# Editing a minibinder against ribonuclease VapC

The target was ribonuclease VapC from Actinomycetota.

Target sequence: MRVLVDTSVWSLALRRKHDVESQAVKLLTEYIESGEQVFVIGIILQEILSGVTSIKLFNQLIDHLAAFPIIDLYENDFIEAARLRNTCKKQGIQIGTIDALIAAVCIKHDLPLLSLDEAFKAIANFLPLQLISADS

Starting binder sequence: SPVRDAAIGLATLAYLLYLELREVVREHGSTPHIDRTKEDLLDIGDALADILEAGAPEEYAEEVDDLRSDLEDALDDVNEIVAAAQ

The two are predicted to dock like this:
Amino acid sequence: MRVLVDTSVWSLALRRKHDVESQAVKLLTEYIESGEQVFVIGIILQEILSGVTSIKLFNQLIDHLAAFPIIDLYENDFIEAARLRNTCKKQGIQIGTIDALIAAVCIKHDLPLLSLDEAFKAIANFLPLQLISADS
Amino acid sequence: SPVRDAAIGLATLAYLLYLELREVVREHGSTPHIDRTKEDLLDIGDALADILEAGAPEEYAEEVDDLRSDLEDALDDVNEIVAAAQ
Repeated sequence: MRVLVDTSVWSLALRRKHDVESQAVKLLTEYIESGEQVFVIGIILQEILSGVTSIKLFNQLIDHLAAFPIIDLYENDFIEAARLRNTCKKQGIQIGTIDALIAAVCIKHDLPLLSLDEAFKAIANFLPLQLISADS
Repeated sequence: SPVRDAAIGLATLAYLLYLELREVVREHGSTPHIDRTKEDLLDIGDALADILEAGAPEEYAEEVDDLRSDLEDALDDVNEIVAAAQ
């Protein structure tokens, strides 16, 4: 199975609560331990690394994240993300530039998305974005 | 917020180290690698404590404190796995 996991899940991955966040983390753990292909993109990697000011911890984080394949982005990916954001605006849905990029990449690659960001549910109602259910 | 940005990365690293620890214990039992990985998790705890000492806003201080508690729980879980493997 191939899946893209965004920052909303990574940031809560250590959480021990019995709620939607905990179920998304259980799925992430299952994917990693099963040897499934867990993808990130460069902007997600940047979000995870930003703010870690210890050089030692920063380098350790890079080393561990290297286990996850990155989907390369090109000029057309950013153009399509902008197009997607404009399409959403016409439907009365405002989404951020990063969320639009994630959604456009997932649609292009037929890649399911694991995310706790509710904005993606609105996109999936009218665009072919596949969301992995973390609802409970 | 710089506090939230730090918490995101530190939480991710702690999670990945915790998974590594669990895998090593399951495959090999108690090894020096476990001790080094535990030290790395403690370093993350120190970084979180430093954020709190620097005067994090109340909203983010609670989030950082929750993460420290989750880290302690993860370490306890590993210790239980090690004990069960003996």

All structures and outcomes here are computed predictions, and none was measured in an experiment.

Round 1. S30D/L42Q changed a loop residue and a helix 2 residue of the binder, neither in steady contact with the target. In simulations of the complex, the variant was predicted to bind more favorably than the starting design and became the running best. D30 and Q42 made no steady contact either, so the interface did not explain the gain, and neither edit could be credited alone.

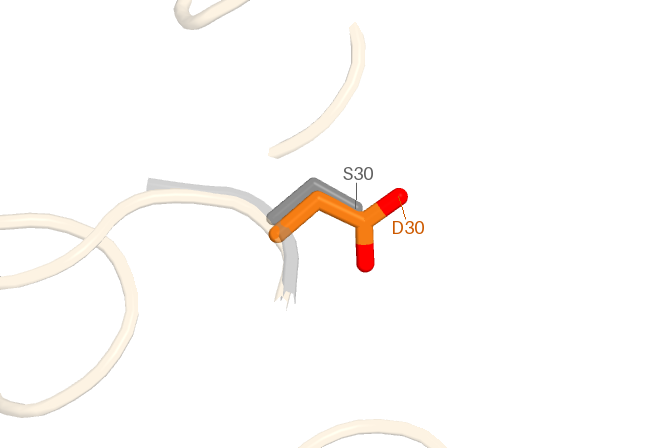
S30D is shown with no target residue near enough to draw; close-ups use gray for the old side chain, orange for the new and blue for target residues. In every panel, a dashed line is a polar contact in that particular model; a bond that most other predictions lack is treated as absent in the text.

Round 2. A74T replaced a helix 3 alanine that grazed target L14 and R16. This binder was computed to bind far more favorably than the running best, and the edit was carried forward. T74 had no steady contact, but the pose shifted. Binder A11, Y15 and R26 gained packing against target S11, W10 and E33, respectively. Binder T12 lost its hydrogen bond to the target W10 backbone, and binder D40 let go of target K56 and Q60. Helix 2 now lay along the target's R15–K17 loop, and helix 3 beside target K56 and L57. The larger, branched threonine probably helped indirectly, by favoring this arrangement.

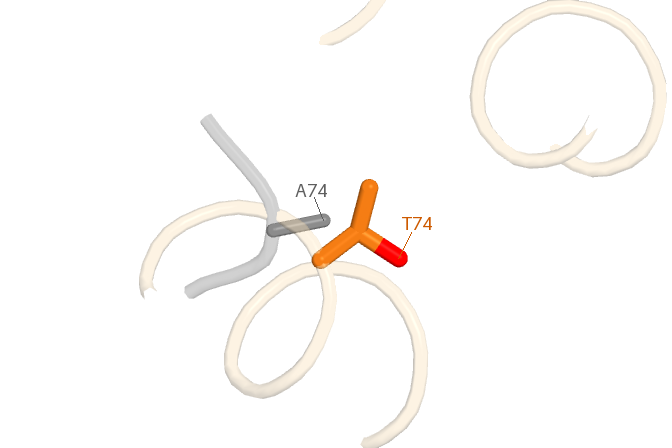
A74T is shown with the earlier binder overlaid on the variant's pose and no target residue within drawing range.

Round 3. L41R put a charge in place of a helix 2 leucine that brushed target L14. With this edit applied, predicted binding fell sharply, and the running best was kept. R41 found no steady partner and the pose moved. Binder A11, Y18 and R26 lost their packing, while the earlier hydrogen bonds of binder T12 and D40 returned. The leucine may have supported the helical bundle in a way that a charged side chain could not.

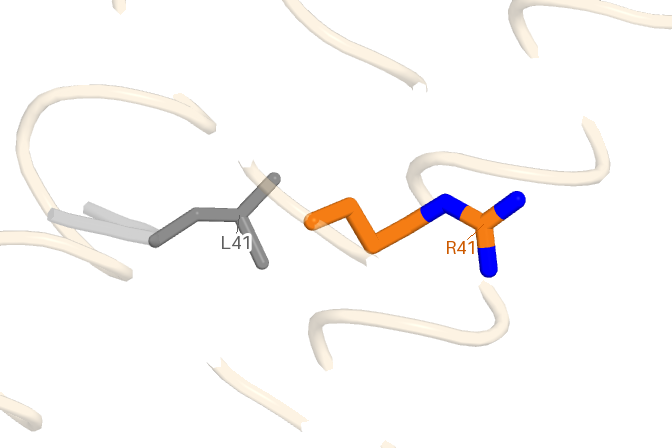
L41R is shown with the earlier binder overlaid on the variant's pose and no target residue nearby.

Round 4. G9L/E20Y enlarged two helix 1 residues. G9 had lightly touched target I48, V52 and L61, and E20 had hydrogen-bonded to target H64. The models suggested that this binder might well bind far less avidly, and it was dropped. No reliable pose emerged, so new contacts could not be assigned. Leucine may have crowded a space suited to glycine, or tyrosine may have disrupted the H64 contact.

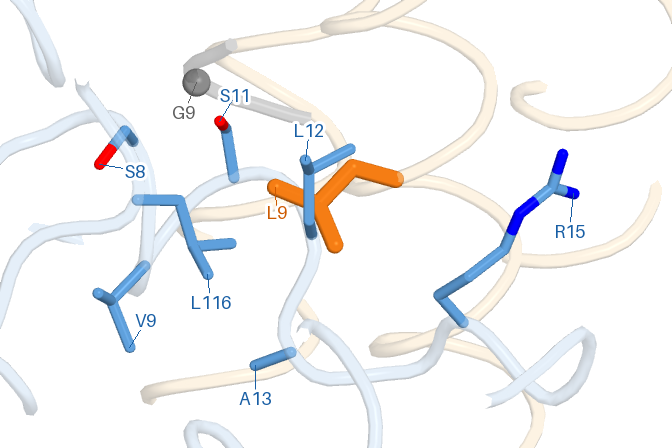
G9L is shown with the variant overlaid on the earlier design's pose, near target residues including S8, V9, S11 and L12.

Round 5. D5N/E72N replaced two acids with amides. D5, in helix 1, had skimmed target S50 and G51, while E72, in helix 3, had hydrogen-bonded to target S54 and packed on L57. In simulations, the variant was predicted to bind about as favorably as the running best and was not adopted. N5 remained peripheral, N72 switched to packing and hydrogen bonding with target K56, and binder L71 left target L57. The new contacts plausibly offset the lost ones.

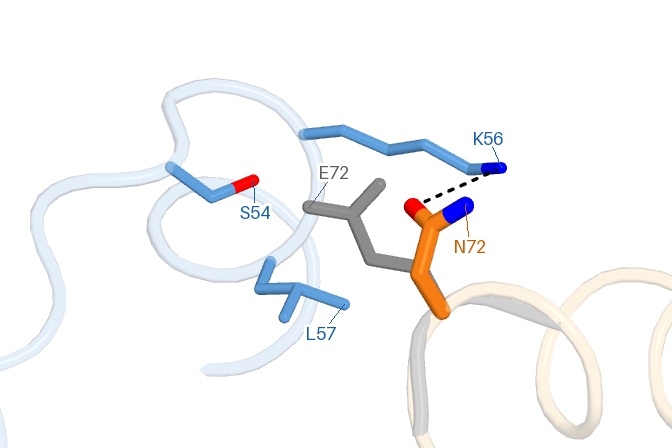
E72N is shown with target S54, K56 and L57.

Round 6. R22N/R68F removed a helix 1 arginine that formed a salt bridge with target E33 and a helix 3 arginine at the fringe of target S54 and L57. Computationally, this binder bound comparably to the running best, which stayed in place. N22 scarcely reached E33, and binder R26 also lost its packing there, but F68 settled against target V52, S54 and L57. Aromatic packing may have compensated for the salt bridge, or both changes may have mattered little.

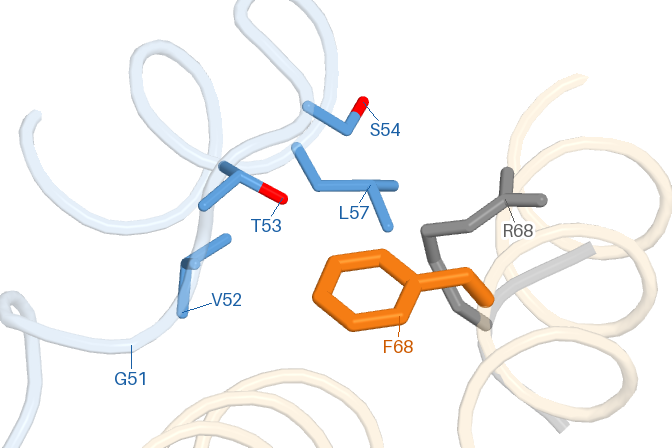
R68F is shown with target G51, V52, T53, S54 and L57.

Round 7. T12V/E23Q altered helix 1, where T12 packed against target W10, I48 and L61 and E23 had no steady partner. Applying the pair sent predicted binding steeply down, and it was discarded. V12 kept the same neighbors and Q23 stayed uninvolved, yet the pose shifted. Binder I8, A11 and Y15 lost packing on target T7, S11 and W10, respectively. The contacts at the edited positions offered no explanation.

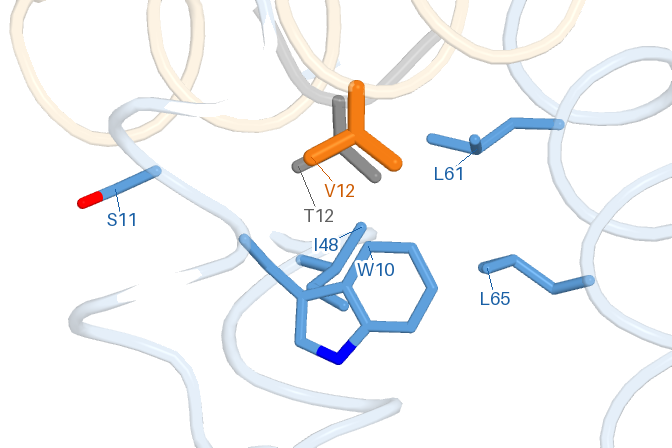
T12V is shown with target W10, S11, I48, L61 and L65.

Round 8. Y18E/E72Q changed a helix 1 tyrosine resting on target L14 and the glutamate that contacted target S54 and L57. By prediction, this binder might well bind less avidly, so the running best stood. E18 formed a salt bridge with target R16, Q72 preserved the glutamate's contacts, and binder R26 lost its packing on target E33. The likelier cost was uncovering hydrophobic L14, which an exposed salt bridge might not repay, although Y18E was not tested alone.

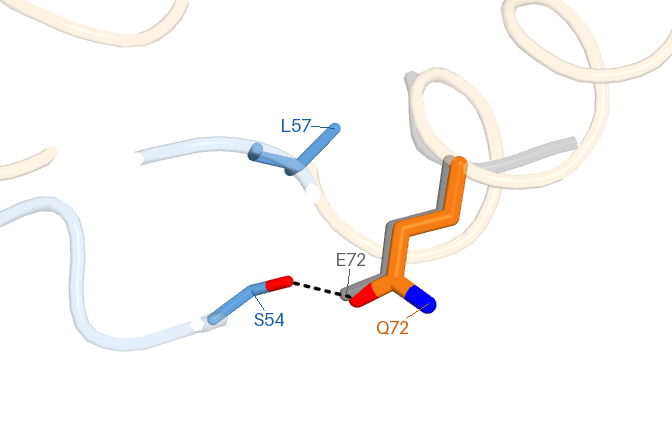
E72Q is shown with target S54 and L57.

Round 9. Y15F/Q42E removed a hydroxyl from helix 1 and added a charge to helix 2. Y15 had packed among target W10, A13, L14, L28 and I32 and hydrogen-bonded to the side chain and backbone of T29. Q42 had rested on target R16. From simulations, the variant was expected to bind about as favorably as the running best and was set aside. F15 retained the packing without the hydrogen bonds, while E42 added a salt bridge to R16 and packed on L14. The ring seemed to matter more than its hydroxyl, though the salt bridge could have masked a loss.

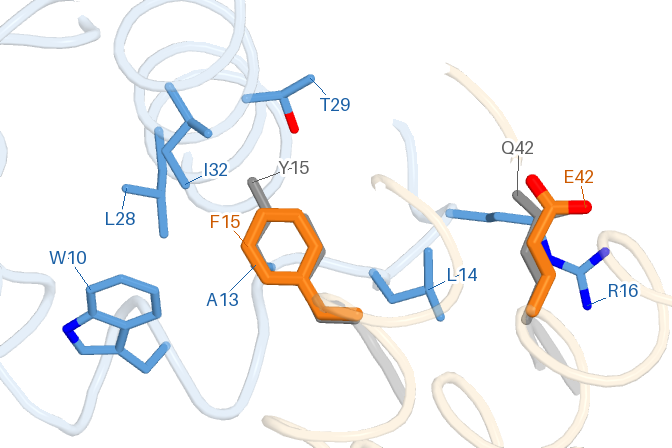
Y15F and Q42E are shown with target W10, A13, L14, R16, L28, T29 and I32.

Round 10. R26N shortened a helix 1 arginine that packed on target E33 and formed a salt bridge with it. Computationally, the binder carrying this edit bound comparably to the running best and was not retained. N26 made no steady contact, and binder Q42 picked up packing on target L14. The R26 salt bridge thus appeared dispensable, perhaps because binder R22 could still pair with E33.

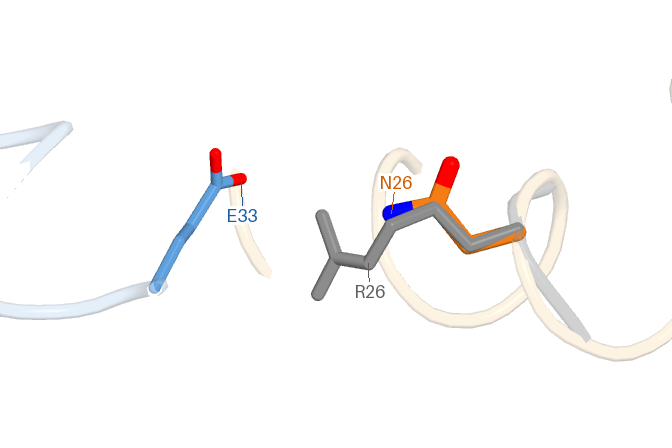
R26N is shown with target E33.

Round 11. A6T/E53I changed a helix 1 alanine just touching target G51 and a helix 2 glutamate that paired with target R15 but lay near the like charge of target E21. With both applied, predicted binding stayed roughly flat, leaving the running best unchanged. T6 hydrogen-bonded to the G51 backbone, while I53 only grazed target R15, D19 and V20. Losing an attraction and a repulsion together may have come close to canceling out.

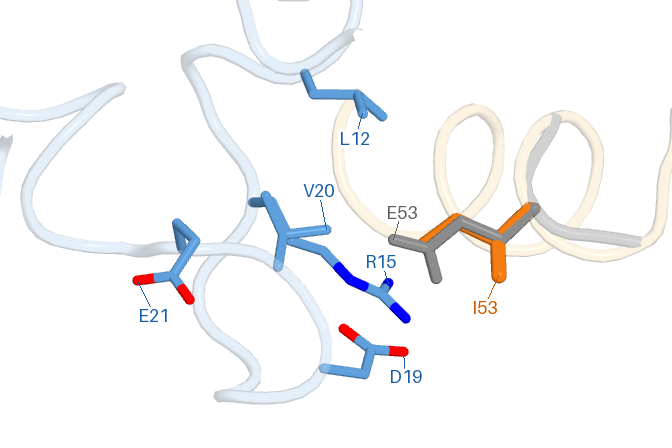
E53I is shown with target L12, R15, D19, V20 and E21.

Round 12. T12V/Y15F removed the hydroxyls from two helix 1 residues. T12 had sat against target W10, I48 and L61, and Y15 had combined hydrophobic packing with hydrogen bonds to target T29. The models suggested that this binder might well bind just as before, and it was not carried forward. Both new residues kept the packing, though the T29 bonds disappeared. Shape seemed to count for more than polarity here. Since valine was tolerated, the decline in round 7 more likely came from E23Q or from that particular combination.

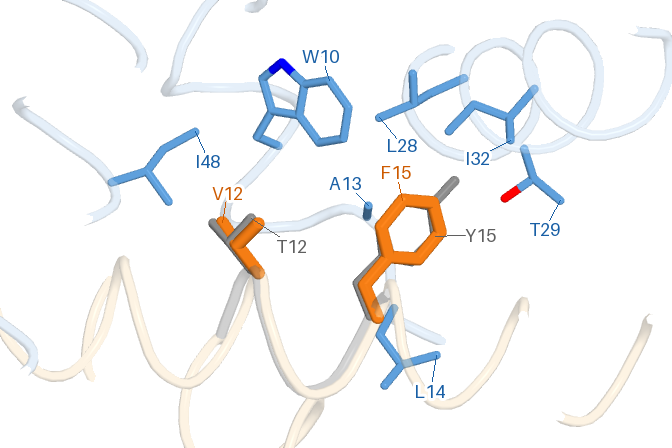
Y15F and T12V are shown with target W10, A13, L14, L28, T29, I32 and I48.

Round 13. L17M/Q42E replaced a helix 1 leucine in light contact with target Q60 and H64, along with the glutamine resting on target R16. Simulations predicted that the variant would bind about as favorably as the running best, which remained in place. M17 only brushed H64, while E42 again packed on target L14 and R16 and formed a salt bridge with the latter. As in round 9, that bridge brought no evident gain, possibly because binder D43 and D46 already paired with R16.

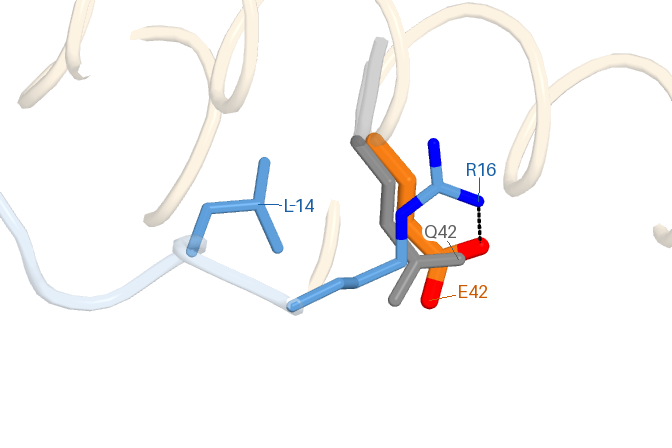
Q42E is shown with target L14 and R16.

Round 14. A11I/L16P changed the middle of helix 1, where A11 packed on target S11 and L16 on target H64, L65 and F68. This binder was computed to bind far less favorably than the running best and was rejected. I11 still met S11, but P16 reached only H64, and binder I8, R26 and L71 also lost packing. Proline covers less surface than leucine and cannot donate a helical backbone hydrogen bond, making it the likelier cause, though extra bulk at position 11 may have contributed.

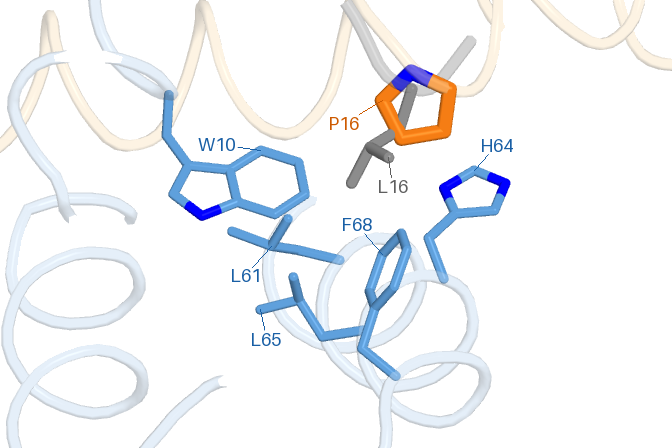
L16P is shown with target W10, L61, H64, L65 and F68.

Round 15. A6E/L16I changed the alanine bordering target G51 and the leucine that packed on target H64, L65 and F68. With these edits applied, predicted binding held about level, and the running best remained. E6 packed along target G51, V52 and T53 and hydrogen-bonded to T53, a bond that binder R68 also formed. I16 kept H64 and L65 while exchanging F68 for target W10. Isoleucine apparently preserved enough hydrophobic coverage, although the added contacts around T53 could have hidden a cost.

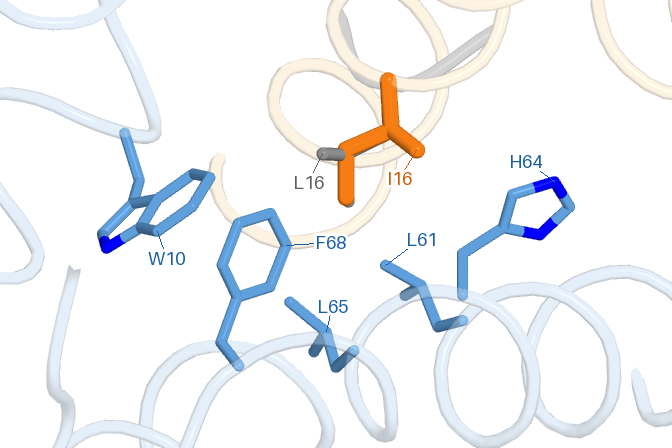
L16I is shown with target W10, L61, H64, L65 and F68.

Round 16. G45N/E53L altered helix 2, where G45 lay just within reach of target L14 and E53 sat between target R15 and E21. By prediction, this binder might well bind far less avidly, and it was abandoned. Neither new residue made steady contact, and the pose shifted, with binder A11 leaving target S11 and binder Y15 leaving W10 and L14. Because round 11 had tolerated a similar hydrophobic residue at position 53, crowding from N45 was the more plausible cause, though it was not isolated.

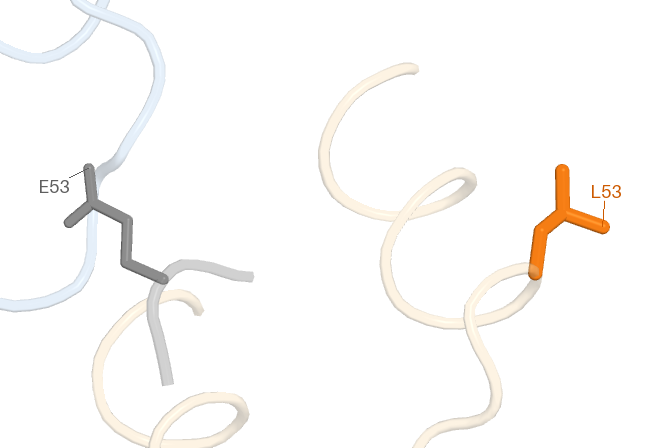
E53L is shown with the earlier binder overlaid on the variant's pose and no target residue close enough to draw.

Round 17. D43N/D76F removed two acids that formed salt bridges, D43 in helix 2 with target R16 and D76 in helix 3 with target K56. In simulations, the variant was predicted to bind about as favorably as the running best and was not taken up. N43 held R16 through a hydrogen bond, F76 had no steady contact, and binder L71 lost its packing on target L57. Neither bridge appeared essential, perhaps because water weakens exposed charge pairs.

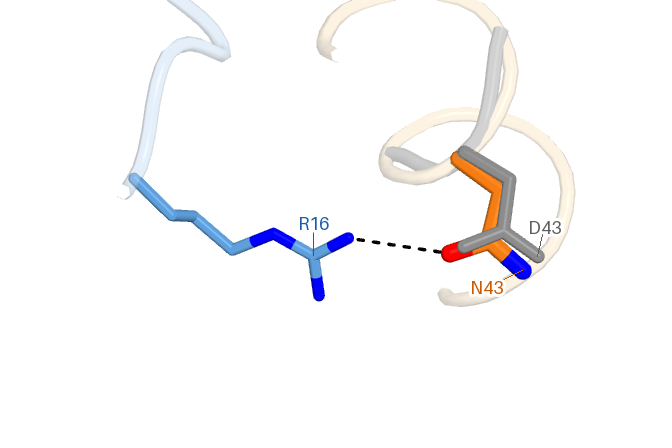
D43N is shown with target R16.

The best design overall was the one from round 2, carrying S30D/L42Q/A74T. It was predicted to bind far better than the starting design, with a confidently modelled interface.

Final binder sequence: SPVRDAAIGLATLAYLLYLELREVVREHGDTPHIDRTKEDLQDIGDALADILEAGAPEEYAEEVDDLRSDLEDTLDDVNEIVAAAQ

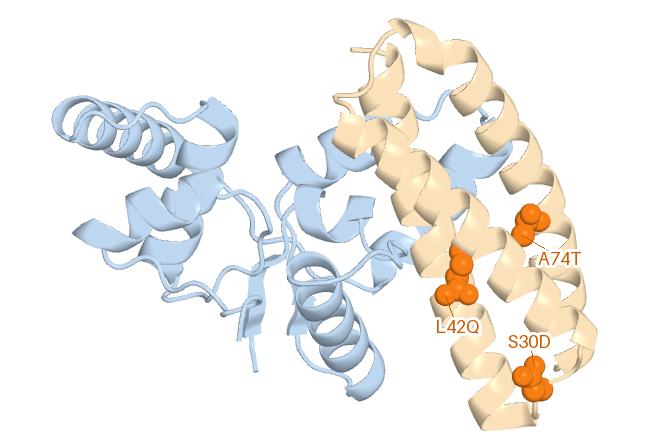
The whole final complex is shown with the target in pale blue, the binder in pale orange and the side chains that differ from the start as orange spheres.

The predictions favored an intact helix 1 laid across the target's hydrophobic surface. Binder I8, A11 and T12 covered the region around target S11, W10 and I48, and binder L13 met target L57, Q60 and L61. Position 12 accepted a small branched side chain, threonine or valine. Position 15 suited an aromatic ring among target W10, L14, L28 and I32, with the hydroxyl optional. Position 16 took leucine or isoleucine against target H64 and L65, while binder Y18 and L19 covered target L14 and I32.

Around this core, the models placed binder acids D43, D46, D50 and E53 along the target's basic R15–K17 loop, binder R22 and R26 at target E33, and helix 3 against target S54, K56, L57 and Q60. Several of these salt bridges could be removed with little predicted effect, and adding new ones brought no evident gain.

The predictions also favored keeping T74 and L41, which seemed to set the pose with little direct contact, and they argued against arginine at position 41. More tentatively, since these edits came in pairs, they argued against proline within helix 1, larger residues at G9 or G45, an acid at Y18, and the edits A11I, E20Y and E23Q.